# Substitutions in a nanobody directed at a ferredoxin

The target is a ferredoxin from unclassified Candidatus Peregrinibacteria.

Target sequence: MSDENNSAMPNSGPVVRSDGYELEVDRDLCVTLAVCLGLAPETFELDTEGKAVFKNPEGEDIHTLLEAAKGCPVNAIIIRNKEGKRLWPDPEVD

Starting nanobody, numbered sequentially along the chain: QVQLQESGGGLVQPGGSLRLSCAASGFTFSSYQMRWYRQAPGEEREFVAFIDSNGGSTNYADSVKGRFTISRDNGKNTLYLQMNSLKPEDTAVYFCVASGKYEDWSWGQGTQVTVSS

In silico complex, binder last:
């Protein structure tokens, strides 16, 4: 049984998926919006502080996770490919 | 200008131990996240371990949990991987990887670890 709460594990990541993508939530930016839970409910949950954390990094396909990250108004979800190139937040706007 | 130089690889028997080092320069080491990745012949690069900038948070691939320990010495600008109870499937080139949280990664050149009788 995995420990899905926010206390003992790096629930905000970075975590690496089986397809090689790395996911991370920037807890300093996360503001308890339900957007990622609405778009990727099998991947994210809220911890006791209301921050998005990972319950199952394999919960959605990578395209769905990218759309969830894009829907976050504060860009708290960071996605990199297996080579370490950042795909989101948009590298073109840095 | 990020420079990463791995060392400590070699040939070891199953059940043996190795300690890898990665000397870092050209950036503020204490502000960077660090990772070890590995690549076996004919395979894609595979996550091994992560450590945050202050050493307070670590994460490991399931295949190495309990056997490998990532650590860092920010005073010496050096990342370490202690590898115990080595198995033939740990045979790979091991890469040191550095990044700021929002930056693309910088990869070292790798050090070969071979576990064979």
């Amino acid at each position: 049984m995995s420990d899905e709460n926010n206390s003992a594990m790096p629930n905000s990541g970075p975590v690496v998926r089986s397809d090689g993508y790395e996911l991370e939530v920037d807890r300093d930016l996360c503001v308890t919006l339900a957007v990622c839970l609405g778009l990727a409910p099998e991947t994210f949950e809220l911890d006791t502080e209301g921050k998005a954390v990972f319950k199952n990094p394999e919960g959605e396909d990578i395209h769905t996770l990218l759309e969830a990250a894009k829907g976050c108004p504060v860009n708290a979800i960071i996605i990199r490919n297996k080579e370490g190139k950042r795909l989101w937040p948009d590298p073109e706007v840095d | 200008q990020v420079q990463l130089q791995e060392s400590g690889g070699g040939l070891v028997q199953p059940g043996g131990s190795l300690r890898l080092s990665c000397a870092a320069s050209g950036f503020t080491f204490s502000s960077y996240q660090m990772r070890w990745y590995r690549q076996a012949p004919g395979e894609e690069r595979e996550f091994v371990a992560f450590i945050d900038s202050n050493g307070g948070s670590t994460n490991y691939a399931d295949s190495v949990k309990g056997r490998f320990t990532i650590s860092r010495d920010n005073g010496k600008n050096t990342l370490y991987l202690q590898m115990n109870s080595l198995k033939p499937e740990d045979t790979a080139v091991y890469f040191c990887v550095a990044s700021g949280k929002y930056e693309d990664w910088s990869w070292g050149q790798g050090t070969q670890v071979t576990v064979s009788s």

All structures and binding outcomes here were computed, and none was measured.

## 1. Arg35Tyr + Asp104Val + Trp105His

Taken together, Arg35Tyr + Asp104Val + Trp105His appeared in the model to strongly disfavor binding. The binder's Arg35, in CDR1, had formed a salt bridge with target Glu22. In CDR3, Asp104 had hydrogen-bonded to the backbone of target Arg86, and Trp105 had rested against target Glu22, Arg80 and Gly84. The variant could not be placed reliably, perhaps because it gave up charge pairing and aromatic surface at once.

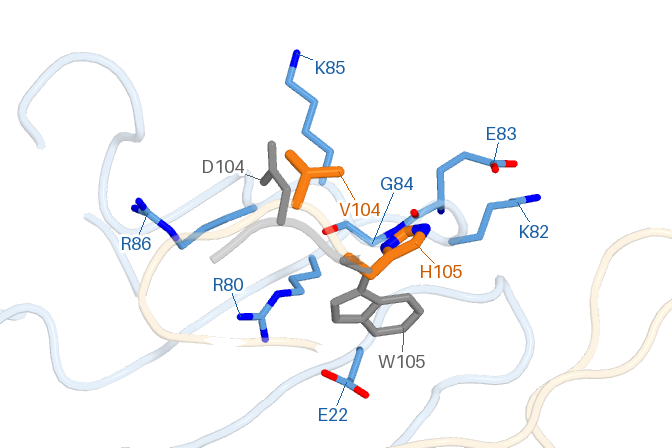
Trp105His and Asp104Val laid onto the earlier pose near target Glu22, Arg80 and Arg86, with old side chains gray, new ones orange and target residues blue. Here and below, any dashes link polar atoms that lie close in one sampled model; the discussion ignores those that don't recur across predictions.

## 2. Ser99Leu + Tyr102Phe

For Ser99Leu + Tyr102Phe, predicted binding went down sharply. In CDR3, Ser99 had only grazed target Arg80, while Tyr102 had hydrogen-bonded to target Asp26 and lain against Ile78, Arg86 and Pro89. Phenylalanine lacks the hydroxyl and leucine adds bulk, but with no dependable pose, neither could be blamed individually.

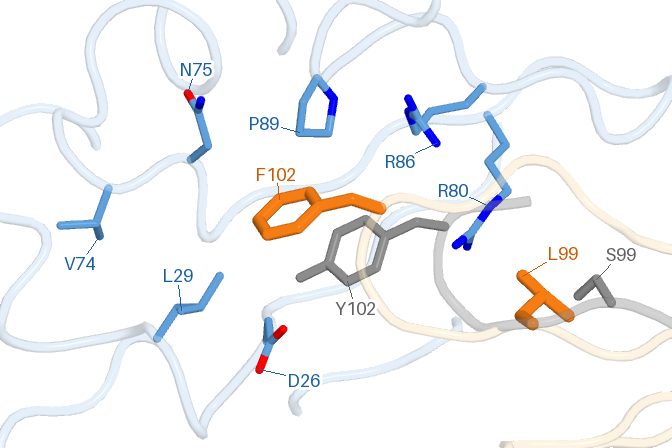
Tyr102Phe and Ser99Leu near target Asp26, Arg80, Arg86 and Pro89.

## 3. Thr58Ser + Tyr102Leu

Modeling suggested that, upon Thr58Ser + Tyr102Leu, the binder roughly retained its affinity. Position 58, in CDR2, made no lasting contact either way. Leu102 lost the hydrogen bond to target Asp26 but still nestled against Ile78, Arg86 and Pro89, while the binder's Lys101 switched its salt bridge from target Glu24 to Asp26. The hydroxyl therefore seemed dispensable here. The starting nanobody remained the best design so far.

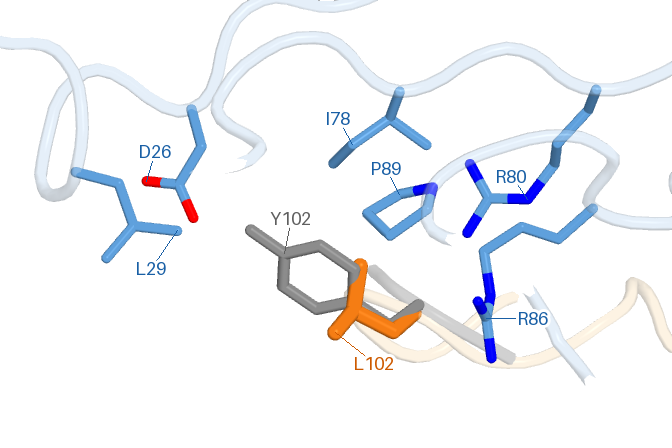
Tyr102Leu near target Asp26, Ile78, Arg86 and Pro89.

## 4. Asn59Phe + Tyr102Gln + Asp104Thr

Edited by Asn59Phe + Tyr102Gln + Asp104Thr, the binder was expected to bind far less strongly. Its Asn59, in CDR2, had hydrogen-bonded to the backbone of target Pro14, which a phenylalanine side chain cannot do. Polar glutamine may also have suited target Ile78 and Pro89 poorly, although the pose was too uncertain to tell.

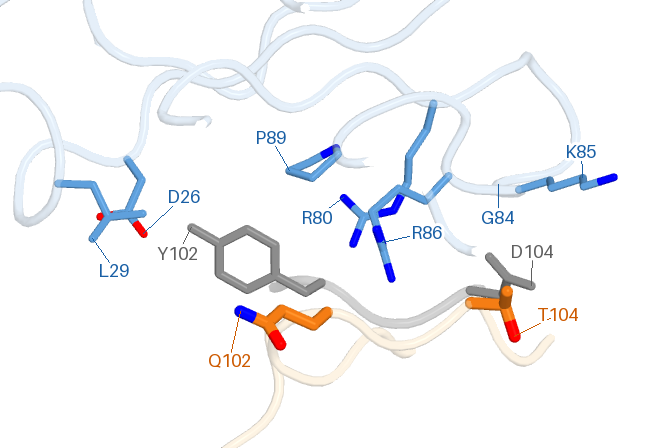
Tyr102Gln and Asp104Thr laid onto the earlier pose near target Asp26, Lys85 and Arg86.

## 5. Tyr102Leu + Glu103Trp + Trp105Ser

Bearing Tyr102Leu + Glu103Trp + Trp105Ser, the binder was predicted to bind much more weakly, without a settled pose. Leu102 had been tolerated earlier, so suspicion fell on the other substitutions. Tryptophan added bulk where the binder's backbone had bonded to target Arg80, and serine removed the ring covering target Arg80 and Gly84.

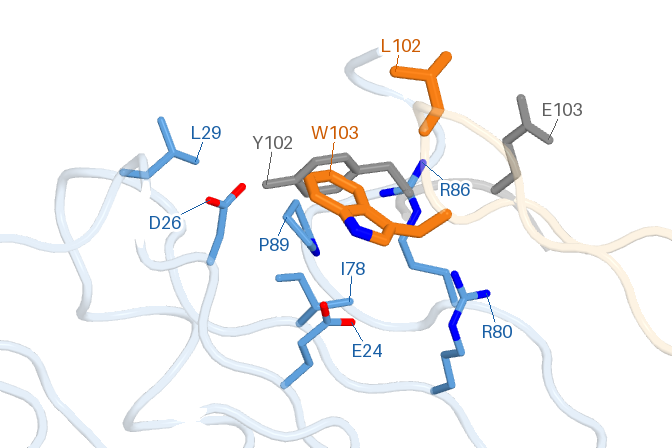
Glu103Trp and Tyr102Leu near target Ile78, Arg80 and Arg86.

## 6. Lys101Asn + Trp105Arg

As a pair, Lys101Asn + Trp105Arg appeared to weigh heavily against modeled binding, leaving no trustworthy pose. The binder's Lys101 had paired with target Glu24 and leaned on Ile78. Asparagine is shorter and neutral, while arginine at 105 may have brought an unwelcome positive charge beside target Arg80.

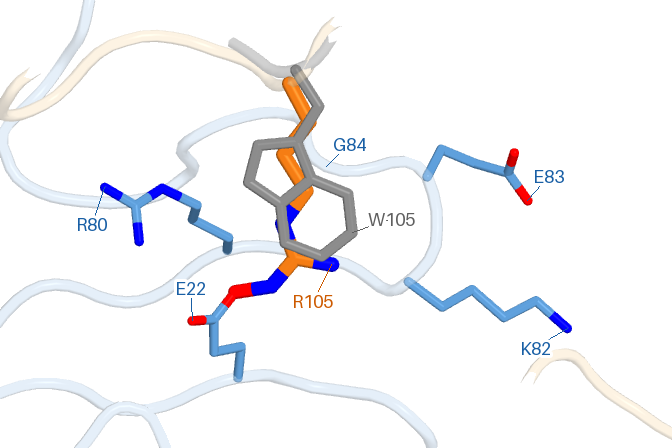
Trp105Arg near target Glu22, Arg80 and Gly84.

## 7. Arg35Lys + Tyr102Asp + Glu103Gly

With Arg35Lys + Tyr102Asp + Glu103Gly, computed binding fell steeply and the placement became unreliable. Lysine kept the charge that had paired with target Glu22, but not arginine's reach. Aspartate at 102 replaced a packing ring with a negative charge near target Asp26, a plausible source of repulsion. Glycine's own effect could not be separated.

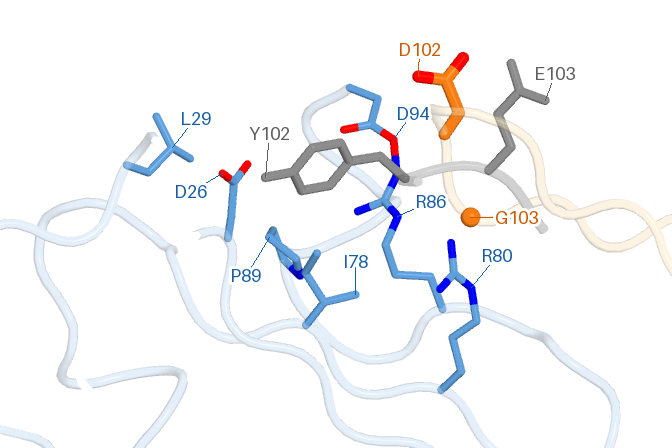
Tyr102Asp and Glu103Gly laid onto the earlier pose near target Asp26, Ile78 and Arg80.

## 8. Phe50Leu + Tyr102Trp + Glu103Arg

Modeling suggested that, upon Phe50Leu + Tyr102Trp + Glu103Arg, the binder lost affinity. Leu50, in CDR2, still touched target Pro14, and Trp102 kept the Asp26 hydrogen bond and the packing of the tyrosine. Arg103 paired with target Asp94 but sat near the like-charged Arg86. The pose shifted, breaking the bonds from binder Glu44 to target Lys82 and binder Asn59 to target Pro14, which may have outweighed the new contacts.

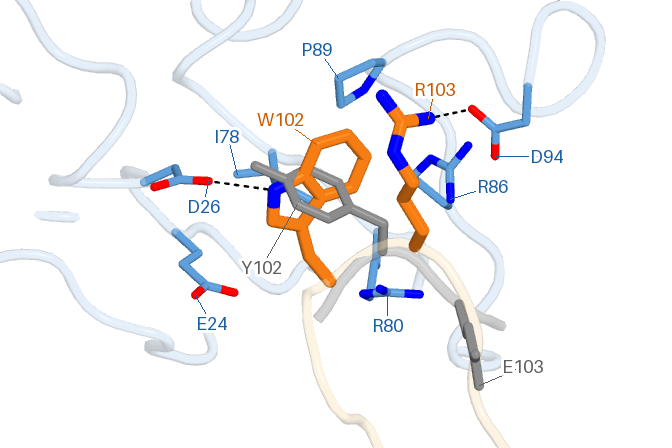
Tyr102Trp and Glu103Arg near target Asp26, Arg86 and Asp94.

## 9. Gln33Arg + Glu103Gly

Edited by Gln33Arg + Glu103Gly, the binder was expected to bind more strongly. In CDR1, Arg33 turned a hydrogen bond with target Glu24 into a salt bridge, and the binder's Lys101 moved from Glu24 to Asp26. Gly103 kept the backbone bond to target Arg80, which needs no side chain. Giving each acid its own positive partner may have helped, though neither substitution was tested alone. This became the best design so far and the parent of the next variants.

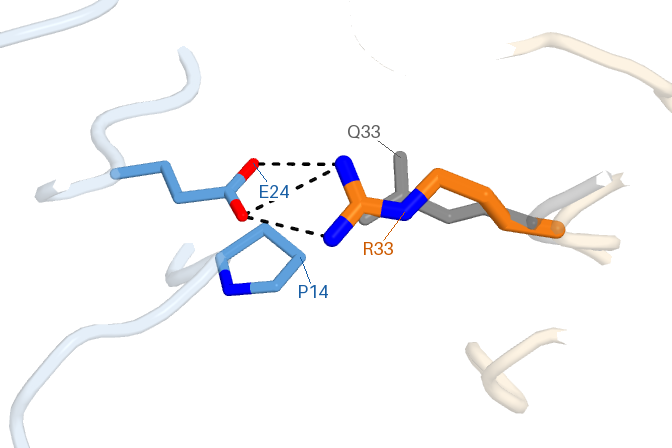
Gln33Arg near target Pro14 and Glu24.

## 10. Arg35Lys + Thr58Pro + Gly103Leu

Bearing Arg35Lys + Thr58Pro + Gly103Leu, the binder was predicted to bind far less strongly, and its position was unresolved. Lysine again shortened the partner of target Glu22. Proline at the non-contacting position 58 could have distorted the binder's backbone, and leucine added bulk near target Arg80.

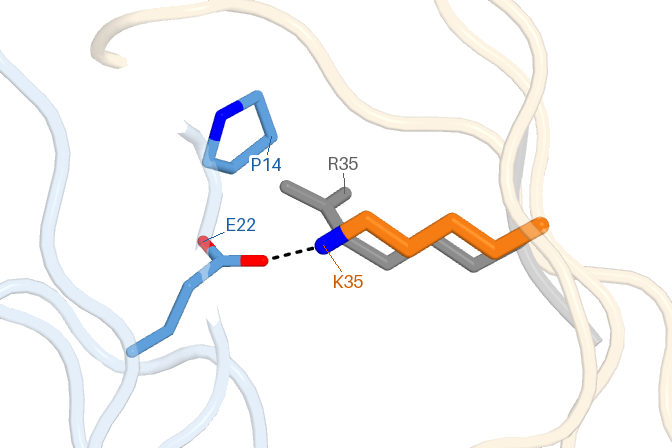
Arg35Lys near target Pro14 and Glu22.

## 11. Arg33Glu + Gly103Arg + Trp105Phe

In combination, Arg33Glu + Gly103Arg + Trp105Phe appeared to strongly disfavor computed binding. Arg103 preserved the backbone bond to target Arg80, and Phe105 preserved most of the tryptophan's packing. Glu33, however, faced target Glu24 with a like charge, and the binder's Lys101 abandoned target Asp26 for Glu24. The charge reversal was the likeliest cause.

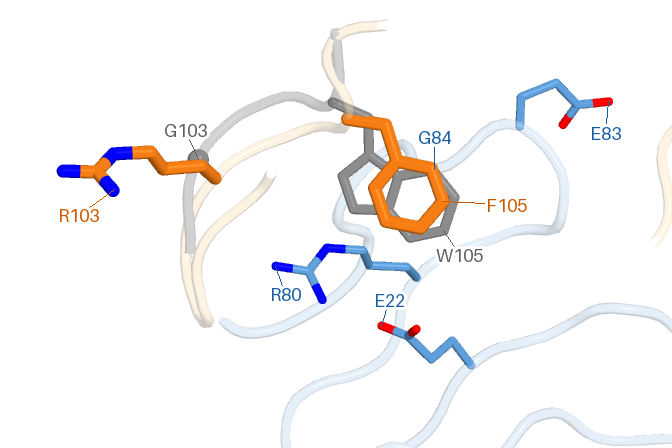
Trp105Phe and Gly103Arg near target Glu22, Arg80 and Gly84.

## 12. Arg33His + Thr58Asp

For Arg33His + Thr58Asp, predicted binding dropped greatly, and no credible pose emerged. Histidine, short and mostly neutral, would hardly replace the salt bridge to target Glu24. Yet neutral glutamine had served at 33 before, so Asp58 may have contributed in a way the contacts did not explain.

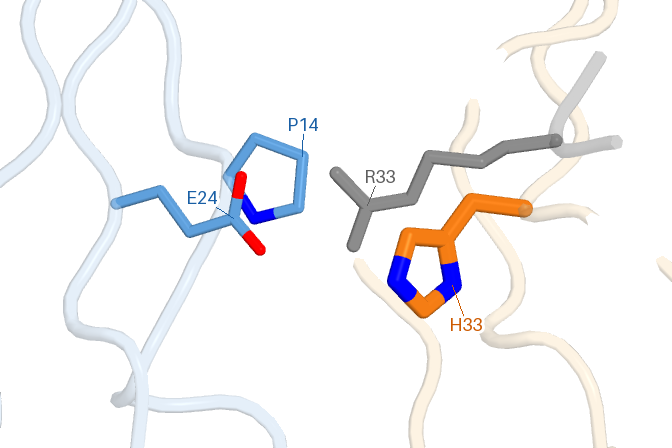
Arg33His near target Pro14 and Glu24.

## 13. Phe50Trp + Lys101Arg + Tyr102Phe

Modeling suggested that, upon Phe50Trp + Lys101Arg + Tyr102Phe, the binder lost much of its affinity and had no clear placement. All three substitutions were conservative, but they enlarged the ring against target Pro14 and altered both partners of target Asp26. Similar chemistry did not guarantee a similar fit.

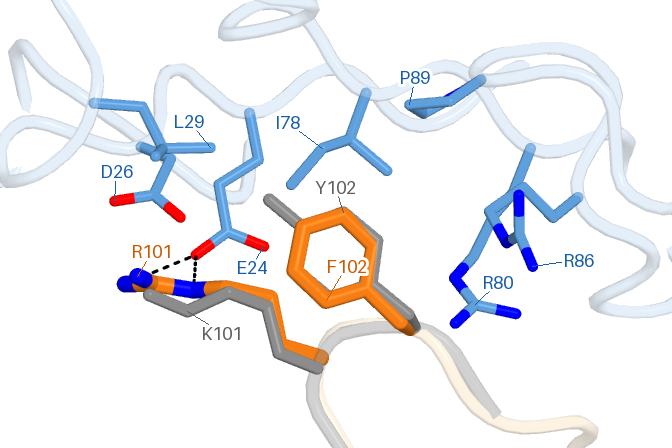
Tyr102Phe and Lys101Arg near target Glu24, Asp26 and Ile78.

## 14. Phe50Leu + Tyr102Asp + Gly103Arg

Edited by Phe50Leu + Tyr102Asp + Gly103Arg, the binder was expected to bind much less strongly, with its pose in doubt. Leu50 and Arg103 had both appeared in the eighth variant, which still docked. That pointed tentatively to Asp102, a poor match for target Asp26, Ile78 and Pro89.

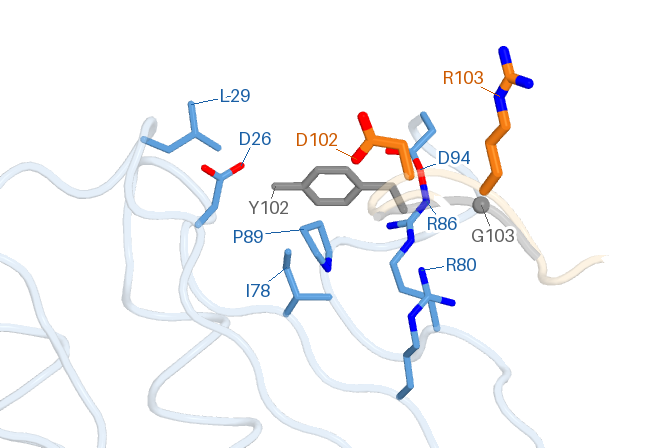
Tyr102Asp and Gly103Arg near target Asp26, Arg80 and Arg86.

## 15. Ser57Gln + Trp105Arg

Bearing Ser57Gln + Trp105Arg, the binder was predicted to bind far more weakly and could not be docked convincingly. Ser57, in CDR2, had merely brushed target Met9 and Pro10. Trp105 had covered target Glu22, Arg80, Glu83 and Gly84, so losing its ring seemed the greater cost.

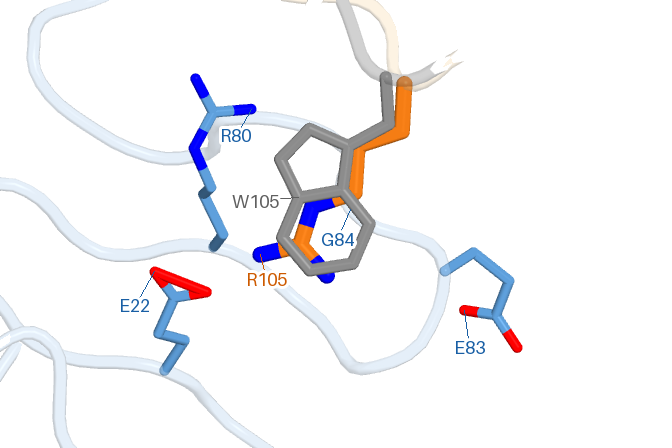
Trp105Arg laid onto the earlier pose near target Glu22, Arg80, Glu83 and Gly84.

## 16. Arg35Lys + Tyr102His

Taken together, Arg35Lys + Tyr102His appeared in the model to disfavor binding severely, leaving the pose undetermined. Lysine may have paired less well with target Glu22, and histidine offered a smaller, more polar ring to target Ile78 and Pro89.

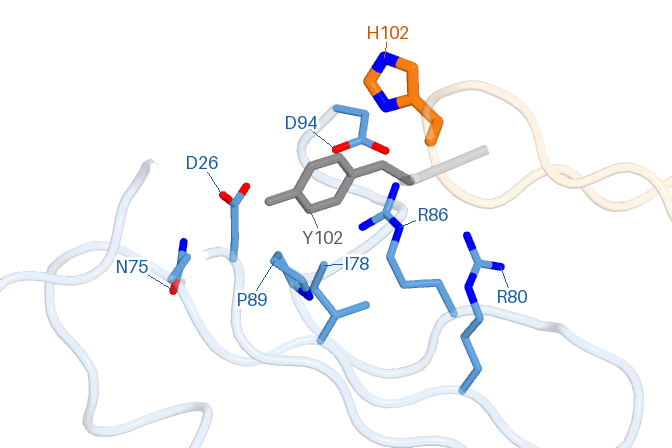
Tyr102His laid onto the earlier pose near target Asp26, Ile78 and Pro89.

## 17. Ser31Asn + Ser99Asp + Gly103Glu

With Ser31Asn + Ser99Asp + Gly103Glu, computed binding went far down, and no reliable pose was found. Neither Ser31 in CDR1 nor Ser99 had made a lasting contact, and Glu103 simply restored the starting residue. The contacts left this unexplained, though added negative charge may have suited the acidic target poorly.

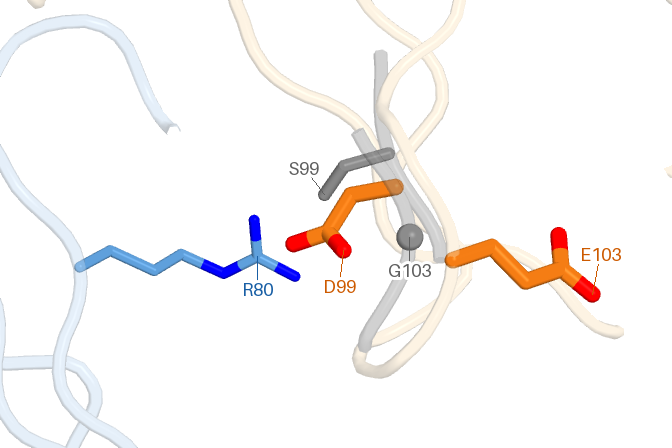
Gly103Glu and Ser99Asp near target Arg80.

## 18. Ser53Trp + Ser57Tyr + Gly100Lys

Modeling suggested that, upon Ser53Trp + Ser57Tyr + Gly100Lys, the binder gained affinity. Small residues with little or no contact gave way to side chains reaching the target's N-terminal loop. In CDR2, Trp53 lay against target Asn5 and Ser7 and hydrogen-bonded to Ser7, while Tyr57 covered target Ala8, Met9, Pro10, Gly13 and Pro14 and bonded to the Pro14 backbone. In CDR3, Lys100 formed a salt bridge with target Glu4.

The pose shifted, and binder Trp105 left target Glu22, but the added surface probably more than compensated. All three substitutions were kept, with no way to divide the credit.

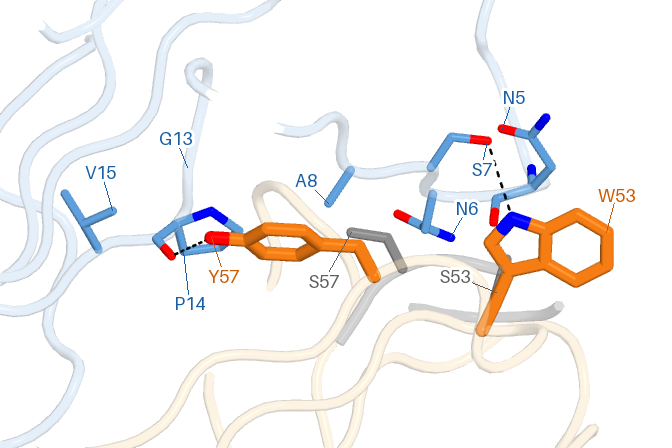
Ser57Tyr and Ser53Trp near target Asn5, Ser7, Ala8 and Pro14.

## The resulting design

The best design overall carried Gln33Arg + Ser53Trp + Ser57Tyr + Gly100Lys + Glu103Gly. It was predicted to bind far better than the starting nanobody, with moderate confidence in its interface.

Final sequence: QVQLQESGGGLVQPGGSLRLSCAASGFTFSSYRMRWYRQAPGEEREFVAFIDWNGGYTNYADSVKGRFTISRDNGKNTLYLQMNSLKPEDTAVYFCVASKKYGDWSWGQGTQVTVSS

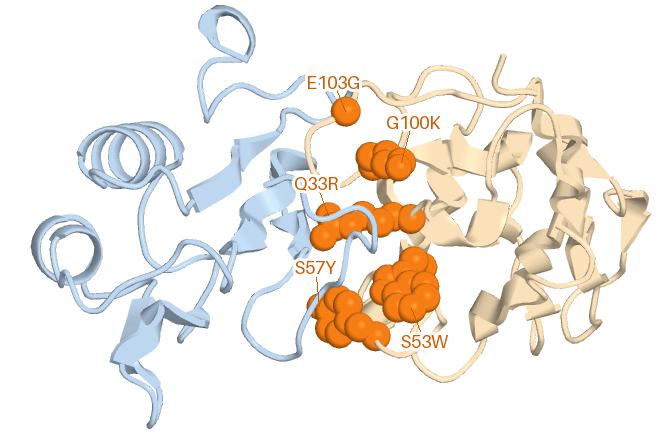
The whole final complex, with the target pale blue, the binder pale orange and the side chains that differ from the start as orange spheres.

## What the predictions favored for this target

The predictions favored long, positive binder side chains opposite the target's acids: Arg33 at Glu24, Arg35 at Glu22, Lys100 at Glu4 and Lys101 at Asp26. They also favored aromatics at binder positions 50, 53 and 57 along the target's N-terminal loop, with binder Asn59 bonded to the Pro14 backbone.

In CDR3, they favored tyrosine at 102 against target Ile78, Arg86 and Pro89, with leucine tolerated, and tryptophan at 105 against target Arg80 and Gly84. Position 103 bonded through its backbone, so glycine sufficed.

They argued against acids at 33 or 102, small polar residues at 102, replacing Arg35 and removing the ring at 105. Because every substitution was tested in combination, these preferences remained inferences.